User: The target is a transcriptional repressor from a Parvularculaceae bacterium, and the binder is a nanobody.

Target: MSSESKRVLEAAGVQPTRIRLALAEYLFDGVNKHVTVQQAFDILRGKRLQPSLASLYNTLNEFCRAGLIRKVSLDGGAAWFDTNMAPHYHLYHEDEGRLEDIDTDALKITGRPQLPKGATVRTIDVIIRVASR

Starting design: QVQLQESGGGLVQAGDSLRLSCTTSGSRSLFLLAGWFRQAPGEEREFGASITVTGSTDYADSVKGRFTISRDNAKNTVYLQMNSLKAEDTAVYYCAAAERSYFGINIKFDYWGQGTQVTVSS

Backbone model:
Amino acid sequence: MSSESKRVLEAAGVQPTRIRLALAEYLFDGVNKHVTVQQAFDILRGKRLQPSLASLYNTLNEFCRAGLIRKVSLDGGAAWFDTNMAPHYHLYHEDEGRLEDIDTDALKITGRPQLPKGATVRTIDVIIRVASR
Amino acid sequence: QVQLQESGGGLVQAGDSLRLSCTTSGSRSLFLLAGWFRQAPGEEREFGASITVTGSTDYADSVKGRFTISRDNAKNTVYLQMNSLKAEDTAVYYCAAAERSYFGINIKFDYWGQGTQVTVSS
Repeated sequence: MSSESKRVLEAAGVQPTRIRLALAEYLFDGVNKHVTVQQAFDILRGKRLQPSLASLYNTLNEFCRAGLIRKVSLDGGAAWFDTNMAPHYHLYHEDEGRLEDIDTDALKITGRPQLPKGATVRTIDVIIRVASR
Repeated sequence: QVQLQESGGGLVQAGDSLRLSCTTSGSRSLFLLAGWFRQAPGEEREFGASITVTGSTDYADSVKGRFTISRDNAKNTVYLQMNSLKAEDTAVYYCAAAERSYFGINIKFDYWGQGTQVTVSS
């Protein structure tokens, strides 16, 4: 576990500090997750580690730049970090404040926007927001 | 340098299963992305499946549900479990690896194995 997390971070070009190792062990345990900075802080506190929220946010962004996780942005809300790097979309349960993965096969997207010359599509992200009436 | 070596190919009957393995050796042994591609005679090499260092998987539609990619980072090995094989699965199967981490489109694989033949007779 600890030695595998170290190898994963090194392969991604991330220096394996104590905080980063603990975070990687939580994030990459074989179960896909969506995590906010506050949730990551609470997990690390349970491991007797208390980096500042700003430092932890910067660490999560470093993991994003390294290609280990991805950021899911919701309008005006807290940033979500997603460990599922396979193609997928999201369902956001507004009443619960919870993200759920949905397969790209669950939704058919048609139409092709005209792109600027030289531009290529990097990703298509879909978030479906649901709420109880 | 970096070497990827496939194994586990062979001749099987339609409906059978095979498990391919790809072991990485050399100056770098753990890659952020690994995958399996295949090439039938007279056709272009096509994507089959991929897996990230953290275990996220992606599959081509033609193999989804029948093939499973997995990896053992401690052994620097990536596997392709191929179930319910069909004659159209006959191809040379190539292991590939990428140094760069990606999410999104335009993933380029940097290293390739020599390939292993899988032949499925009807």

How does it sit?

Model: All structures and binding outcomes here are computed rather than measured, reflecting a model's assessment of the interface. Numbering is sequential along each chain.

CDR1 lies against the target helix bearing Arg7, Ala11 and Ala12, and the binder's framework residues Asn73 and Asn76 hydrogen-bond to that arginine. CDR2 reaches target Val8, Phe28 and the loop from Thr83 to Pro87. CDR3 meets target Gly67, Arg70, Met85 and Arg122, while binder Lys64 forms a salt bridge with target Asp105.

User: Binder Arg28 hydrogen-bonds to the backbone of target Ala11. What does R28Y do?

Model: Predicted affinity is about the same, so Arg28 stays. The tyrosine finds no steady contact, and both framework hydrogen bonds to target Arg7 disappear, which suggests that these bonds are dispensable.

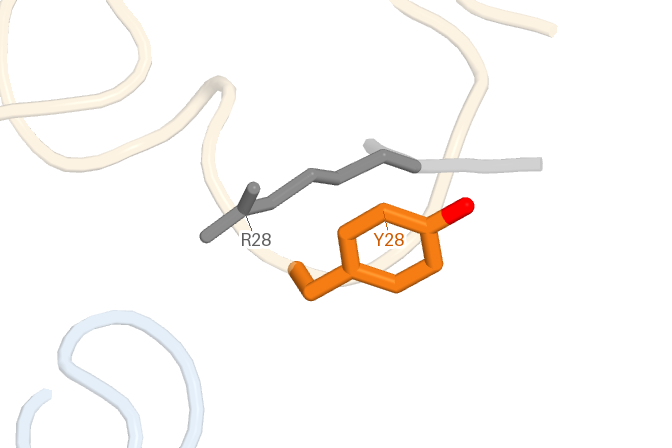
R28Y, with the old binder laid onto the new pose and no target residue near enough to draw; close-ups show old side chains gray, new ones orange and target residues blue. The close-ups each come from a single predicted structure, whose polar contacts are dashed; the text goes by what most predictions agree on, which may be fewer bonds.

User: In CDR1, Leu32 rests against target Ala11 and Ala12. What about L32Y?

Model: Predicted binding is far weaker, and the mutant has no reliable pose. Alanines let a neighbour lie close to a helix, probably leaving too little room for a tyrosine ring.

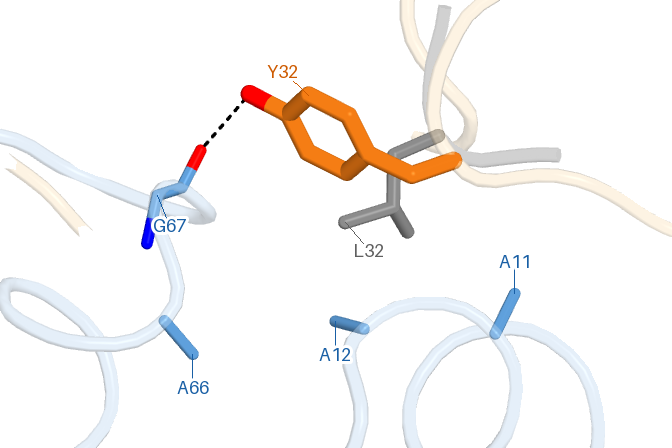
L32Y beside target Ala11, Ala12, Ala66 and Gly67.

User: And R28L+T52E+N106S? Binder Arg28 bonds to target Ala11, while Thr52 grazes target Met85 and Asn106 grazes target Thr120 and Val121.

Model: Predicted affinity decreases sharply, and the binder cannot be placed with confidence. Burying a charge near target Met85 could be costly, but no substitution is isolated.

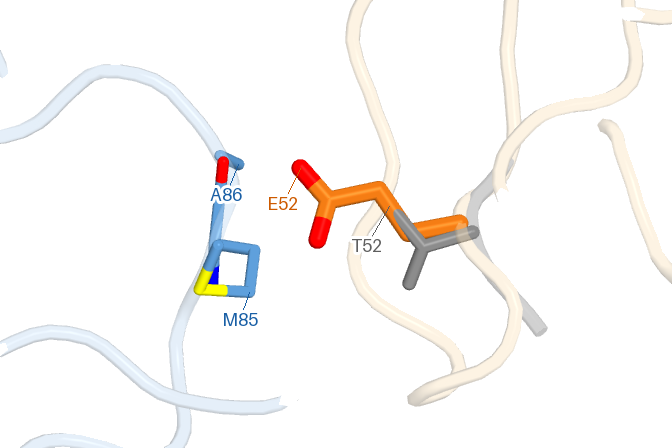
T52E laid onto the earlier pose, near target Met85 and Ala86.

User: In CDR2, Asp58 lies against target Pro87. How does D58N fare?

Model: Binding is predicted to be much weaker, with no dependable pose. Asparagine keeps the shape and removes the charge, and the proline contact does not explain why that matters.

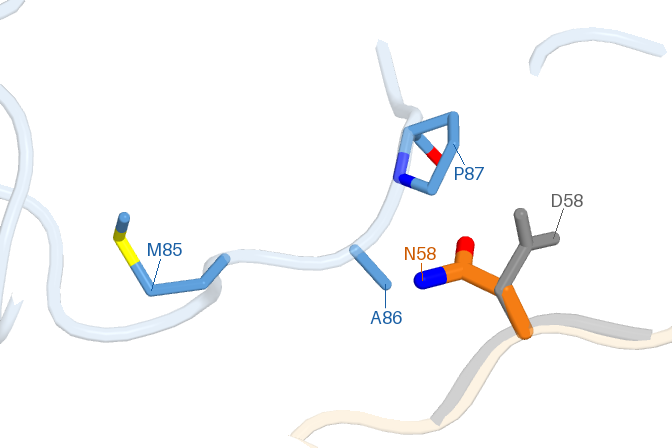
D58N laid onto the earlier pose, with target Met85, Ala86 and Pro87.

User: Binder Leu30 touches target Arg7 and Ala11. What happens with L30W?

Model: There is a large decrease in predicted affinity. Tryptophan keeps only the Ala11 contact, and the binder loses its hydrogen bonds to both target residues. The bulky ring may disturb how CDR1 sits along the helix.

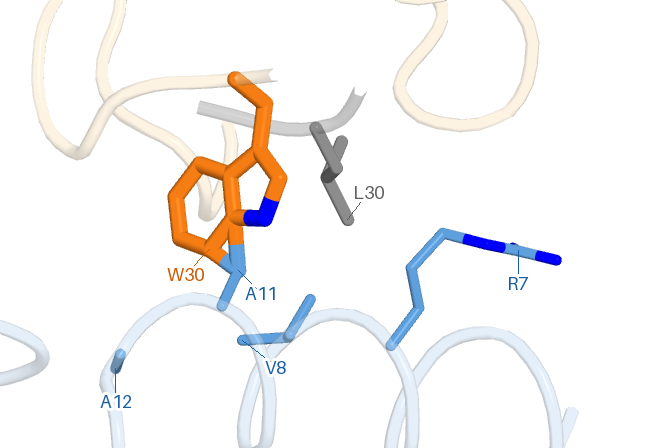
L30W with target Arg7, Val8, Ala11 and Ala12.

User: What about R28K+V53I+I105L? Binder Arg28 bonds to target Ala11, Val53 touches target Val8, and Ile105 pairs backbone to backbone with target Arg122.

Model: Predicted affinity increases, making this the best design so far. Lys28 only brushes target Ala11, Ile53 stays on target Val8, and Leu105 keeps the backbone bond while also nestling against target Arg122. Better nonpolar packing may help, though the substitutions cannot be credited separately.

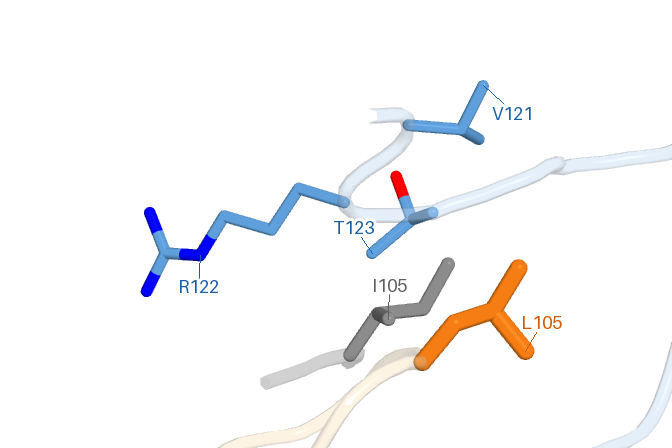
I105L with target Val121, Arg122 and Thr123.

User: On that design, Asp58 still touches target Pro87. What does D58T do?

Model: Predicted binding hardly changes, so Asp58 is retained. Threonine makes the same contact, suggesting that a negative charge is not essential here.

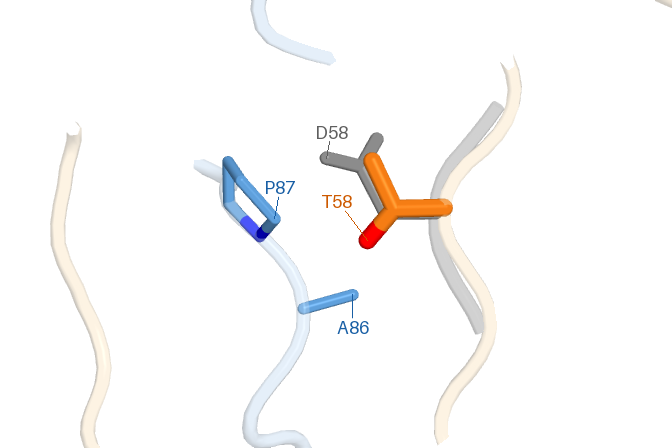
D58T beside target Ala86 and Pro87.

User: Binder Ser56 hydrogen-bonds to the backbone of target Thr83 and Met85, and touches Met85 and Ala86. What about S56N?

Model: Predicted binding is stronger, and this mutant becomes the best design so far. Asn56 hydrogen-bonds to target Asn32 and Asn84 and leans on the latter, while binder Leu32 picks up contact with target Ala11. The longer amide, both donor and acceptor, seems to reach partners that serine cannot.

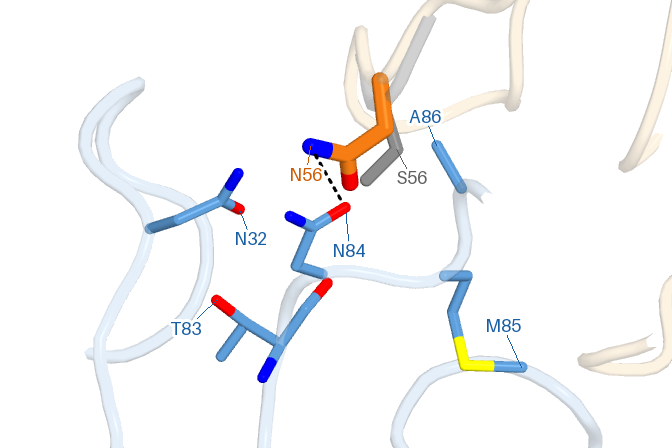
S56N among target Asn32, Thr83, Asn84, Met85 and Ala86.

User: How about L30W+D58Y+L105Y+N106V? Binder Leu30 touches target Arg7 and Ala11; the other three meet target Pro87, Arg122 and the Val121 backbone, respectively.

Model: Predicted affinity decreases steeply, and no trustworthy pose emerges. L30W is already harmful alone, so it plausibly contributes, and two more aromatic rings may add crowding.

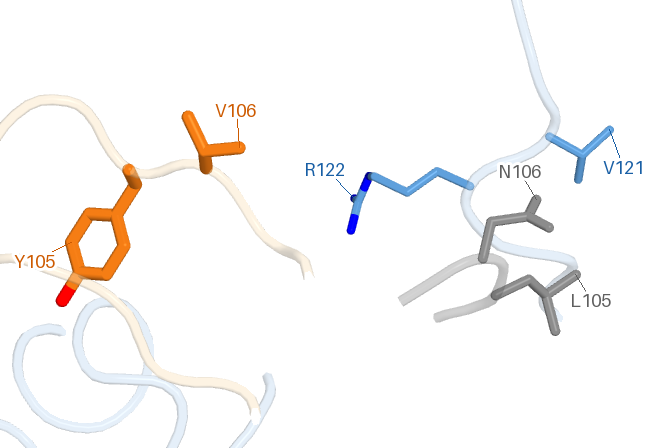
L105Y+N106V laid onto the earlier pose, with target Val121 and Arg122.

User: And K28W+I53V+F103E? Binder Lys28 now bonds to the backbone of target Ala11, Ile53 touches target Val8, and Phe103 lies against target Arg70, Met85, Ala86 and Pro87.

Model: This mutant has far weaker predicted binding and an uncertain placement. Glutamate probably suits that largely nonpolar patch poorly, despite the arginine, but the other substitutions may share the blame.

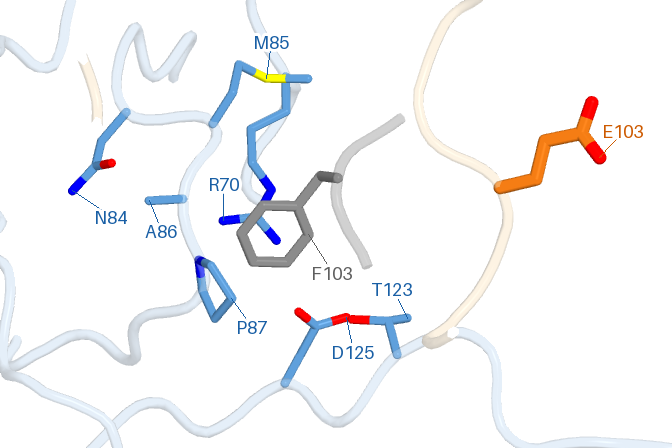
F103E laid onto the earlier pose, with target residues including Arg70, Met85, Pro87 and Asp125.

User: What of L30V+N56M+F103Y? Binder Leu30 meets target Arg7 and Ala11, Asn56 bonds to the two target asparagines, and Phe103 covers the patch around target Met85.

Model: Predicted affinity decreases greatly. Val30 loses target Arg7, as do the framework hydrogen bonds. Met56 touches both asparagines without bonding to them, and Tyr103 keeps only target Arg70 and Met85. Losses at several sites may add up.

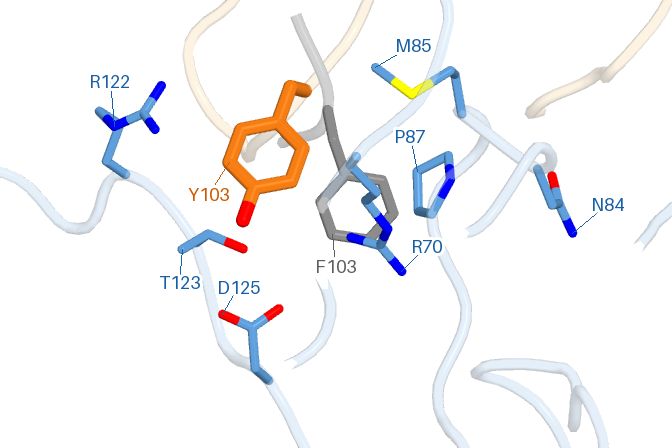
F103Y with target residues including Arg70, Met85, Pro87 and Arg122.

User: Binder Asn56 bonds to target Asn32 and Asn84. What does N56D do?

Model: Much weaker binding is predicted. Asp56 bonds to target Asn32 and the Met85 backbone but no longer to Asn84, and binder Leu105 loses its packing against target Arg122. Aspartate's side chain cannot donate a hydrogen bond, and its charge may be costly to bury.

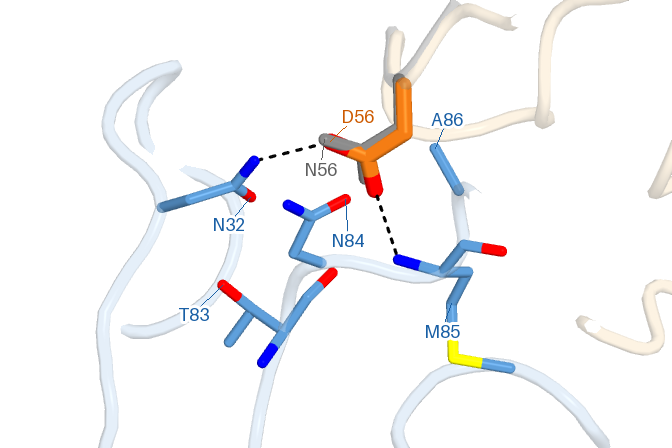
N56D among target Asn32, Thr83, Asn84, Met85 and Ala86.

User: What about D58L, where the binder's aspartate meets target Pro87?

Model: Predicted affinity holds roughly level, and the best design so far is unchanged. Leucine also rests on the proline, apparently serving about as well as aspartate or threonine.

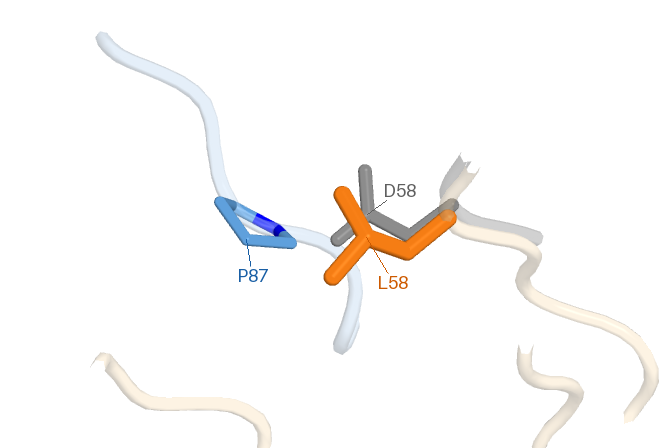
D58L beside target Pro87.

User: And L32Y+D58E+L105I? Binder Leu32 touches target Ala11 and Ala12, Asp58 meets target Pro87, and Leu105 holds target Arg122.

Model: Predicted binding is far weaker, without a credible pose. L32Y does the same alone, so crowding at the helix could be enough; the other effects remain unknown.

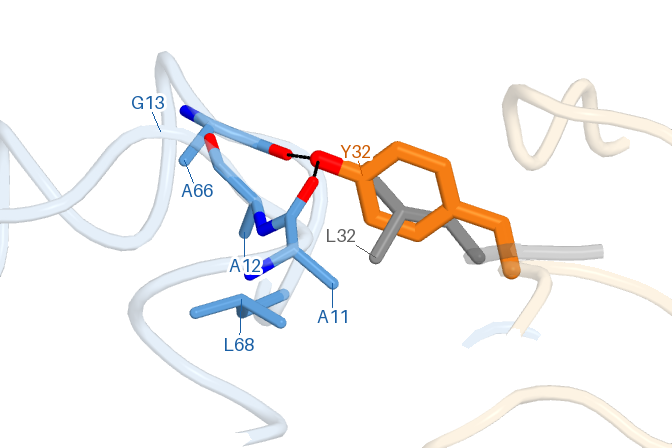
L32Y with target Ala11, Ala12, Gly13, Ala66 and Leu68.

User: How does D58F fare, replacing the aspartate next to target Pro87?

Model: It brings a large decrease in predicted affinity. The binder shifts, putting Phe58 against target Ala12 and Gly13. Binder Lys28 loses its bond to target Ala11, and Phe103 leaves target Met85 and Ala86. The ring may not fit where leucine does.

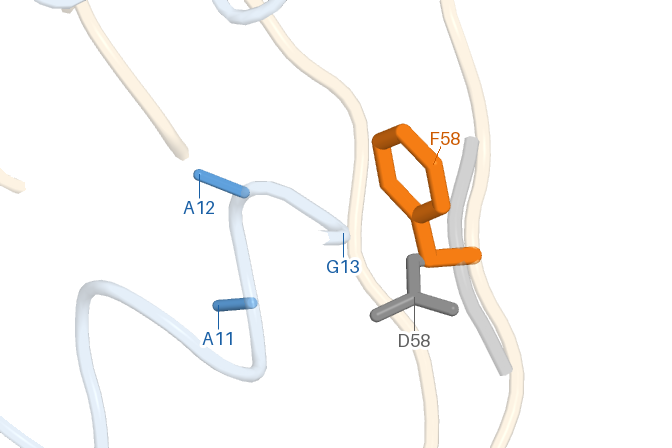
D58F, with the old binder laid onto the new pose, near target Ala11, Ala12 and Gly13.

User: What about D58L+A98G+G104P+N106E? Binder Asp58 touches target Pro87, Ala98 has no steady contact, Gly104 grazes target Arg122 and Thr123, and Asn106 bonds to the backbone of target Val121.

Model: Predicted affinity increases, and all four substitutions enter the best design so far. Leu58 rests on target Pro87, while the other three make no lasting contact. The framework bonds to target Arg7 vanish, and binder Phe103 leaves target Met85. These contacts do not explain the gain. Since D58L alone is neutral, a change in CDR3 shape is one possibility.

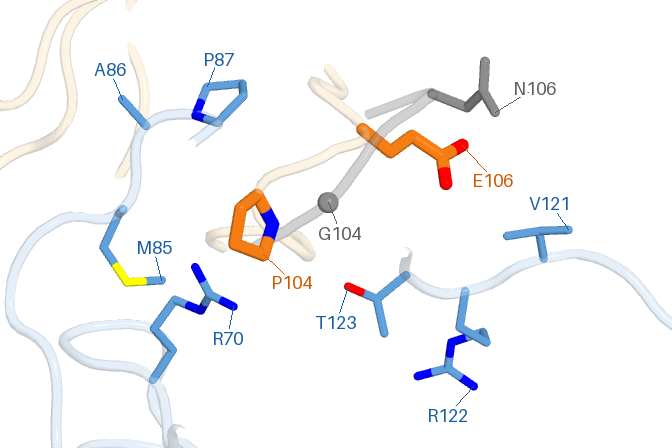
G104P+N106E with target residues including Arg70, Met85, Val121, Arg122 and Thr123.

User: From there, what does I53V+N56S+Y102P+L105N do? Binder Ile53 touches target Val8, and Asn56 bonds to target Asn32, Asn84 and the Met85 backbone. Binder Tyr102 grazes that methionine, and Leu105 now rests on target Thr123.

Model: Predicted binding becomes much weaker. Val53 keeps target Val8, Ser56 keeps the backbone bond but loses both asparagines, Pro102 brushes target Arg122, and Asn105 bonds to that arginine's backbone while touching it and Thr123. Undoing the helpful S56N probably contributes, though it is not isolated here.

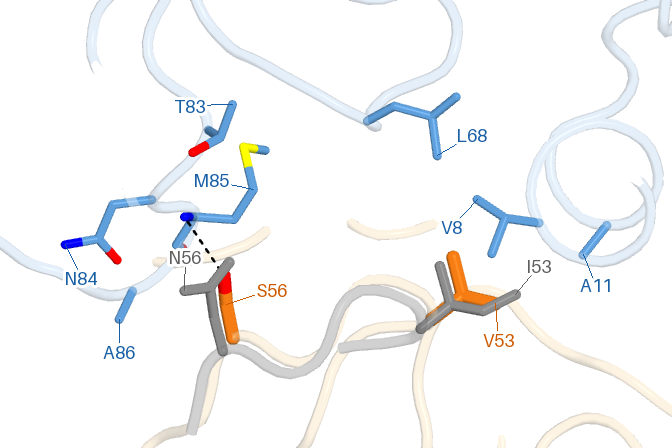
N56S+I53V with target residues including Val8, Thr83, Asn84 and Met85.

User: And L32Q+I53M+N56H+R100E? Binder Leu32 touches target Ala12, Ile53 meets target Val8, Asn56 bonds to target Asn32, Asn84 and Met85, and Arg100 skims target Arg65.

Model: Predicted affinity decreases sharply, leaving no reliable pose. Altering two nonpolar contacts and the hydrogen-bond network together may be too disruptive, and the charge reversal could also matter.

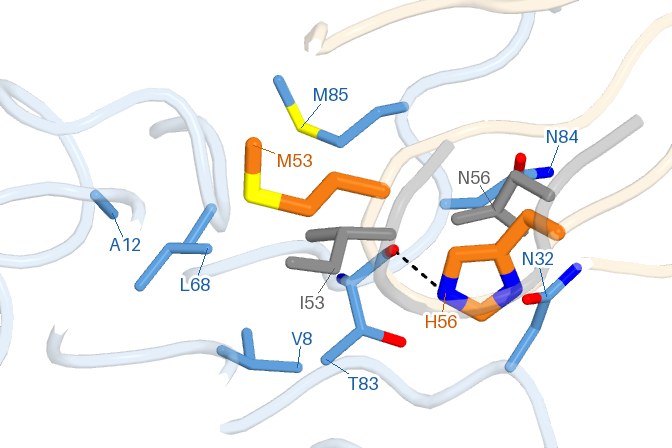
N56H+I53M with target residues including Val8, Ala12, Asn32 and Asn84.

User: Which design is best overall, and what does this target want?

Model: It is R28K+V53I+S56N+D58L+A98G+G104P+I105L+N106E, with a confidently modelled interface and far stronger predicted binding than the start.

Final design: QVQLQESGGGLVQAGDSLRLSCTTSGSKSLFLLAGWFRQAPGEEREFGASITITGNTLYADSVKGRFTISRDNAKNTVYLQMNSLKAEDTAVYYCAAGERSYFPLEIKFDYWGQGTQVTVSS

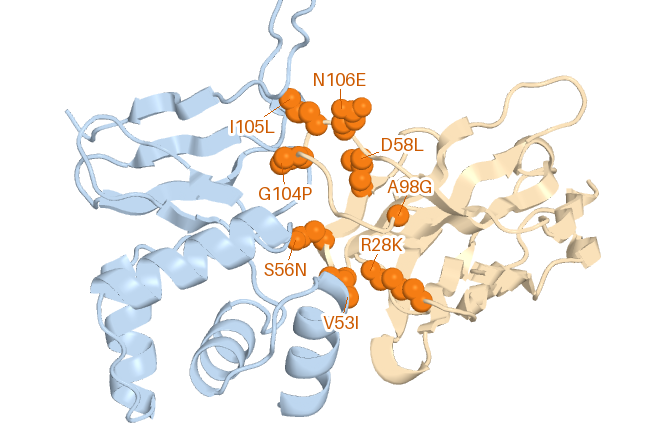
The final complex, with the target pale blue, the binder pale orange and side chains that differ from the start as orange spheres.

The predictions favor medium-sized aliphatic side chains against the target's helix from Arg7 to Ala12, supplied by binder Leu30, Leu32 and Ile53. The clearest single gain is binder Asn56, whose neutral amide bonds to target Asn32 and Asn84. Binder Thr54, Leu58 and Leu105 add packing against target Phe28, Pro87 and Thr123, respectively, while binder Lys28 and Asn73 hydrogen-bond to target Ala11 and Glu4.

Binder position 28 appears tolerant, and position 58 accepts aspartate, threonine or leucine. The CDR3 substitutions are supported only in combination, and binder Asp61 sits near the like-charged target Asp105, a possible liability left untested. In the binder, the predictions argue against tryptophan at 30, tyrosine at 32, aspartate at 56, and asparagine or phenylalanine at 58.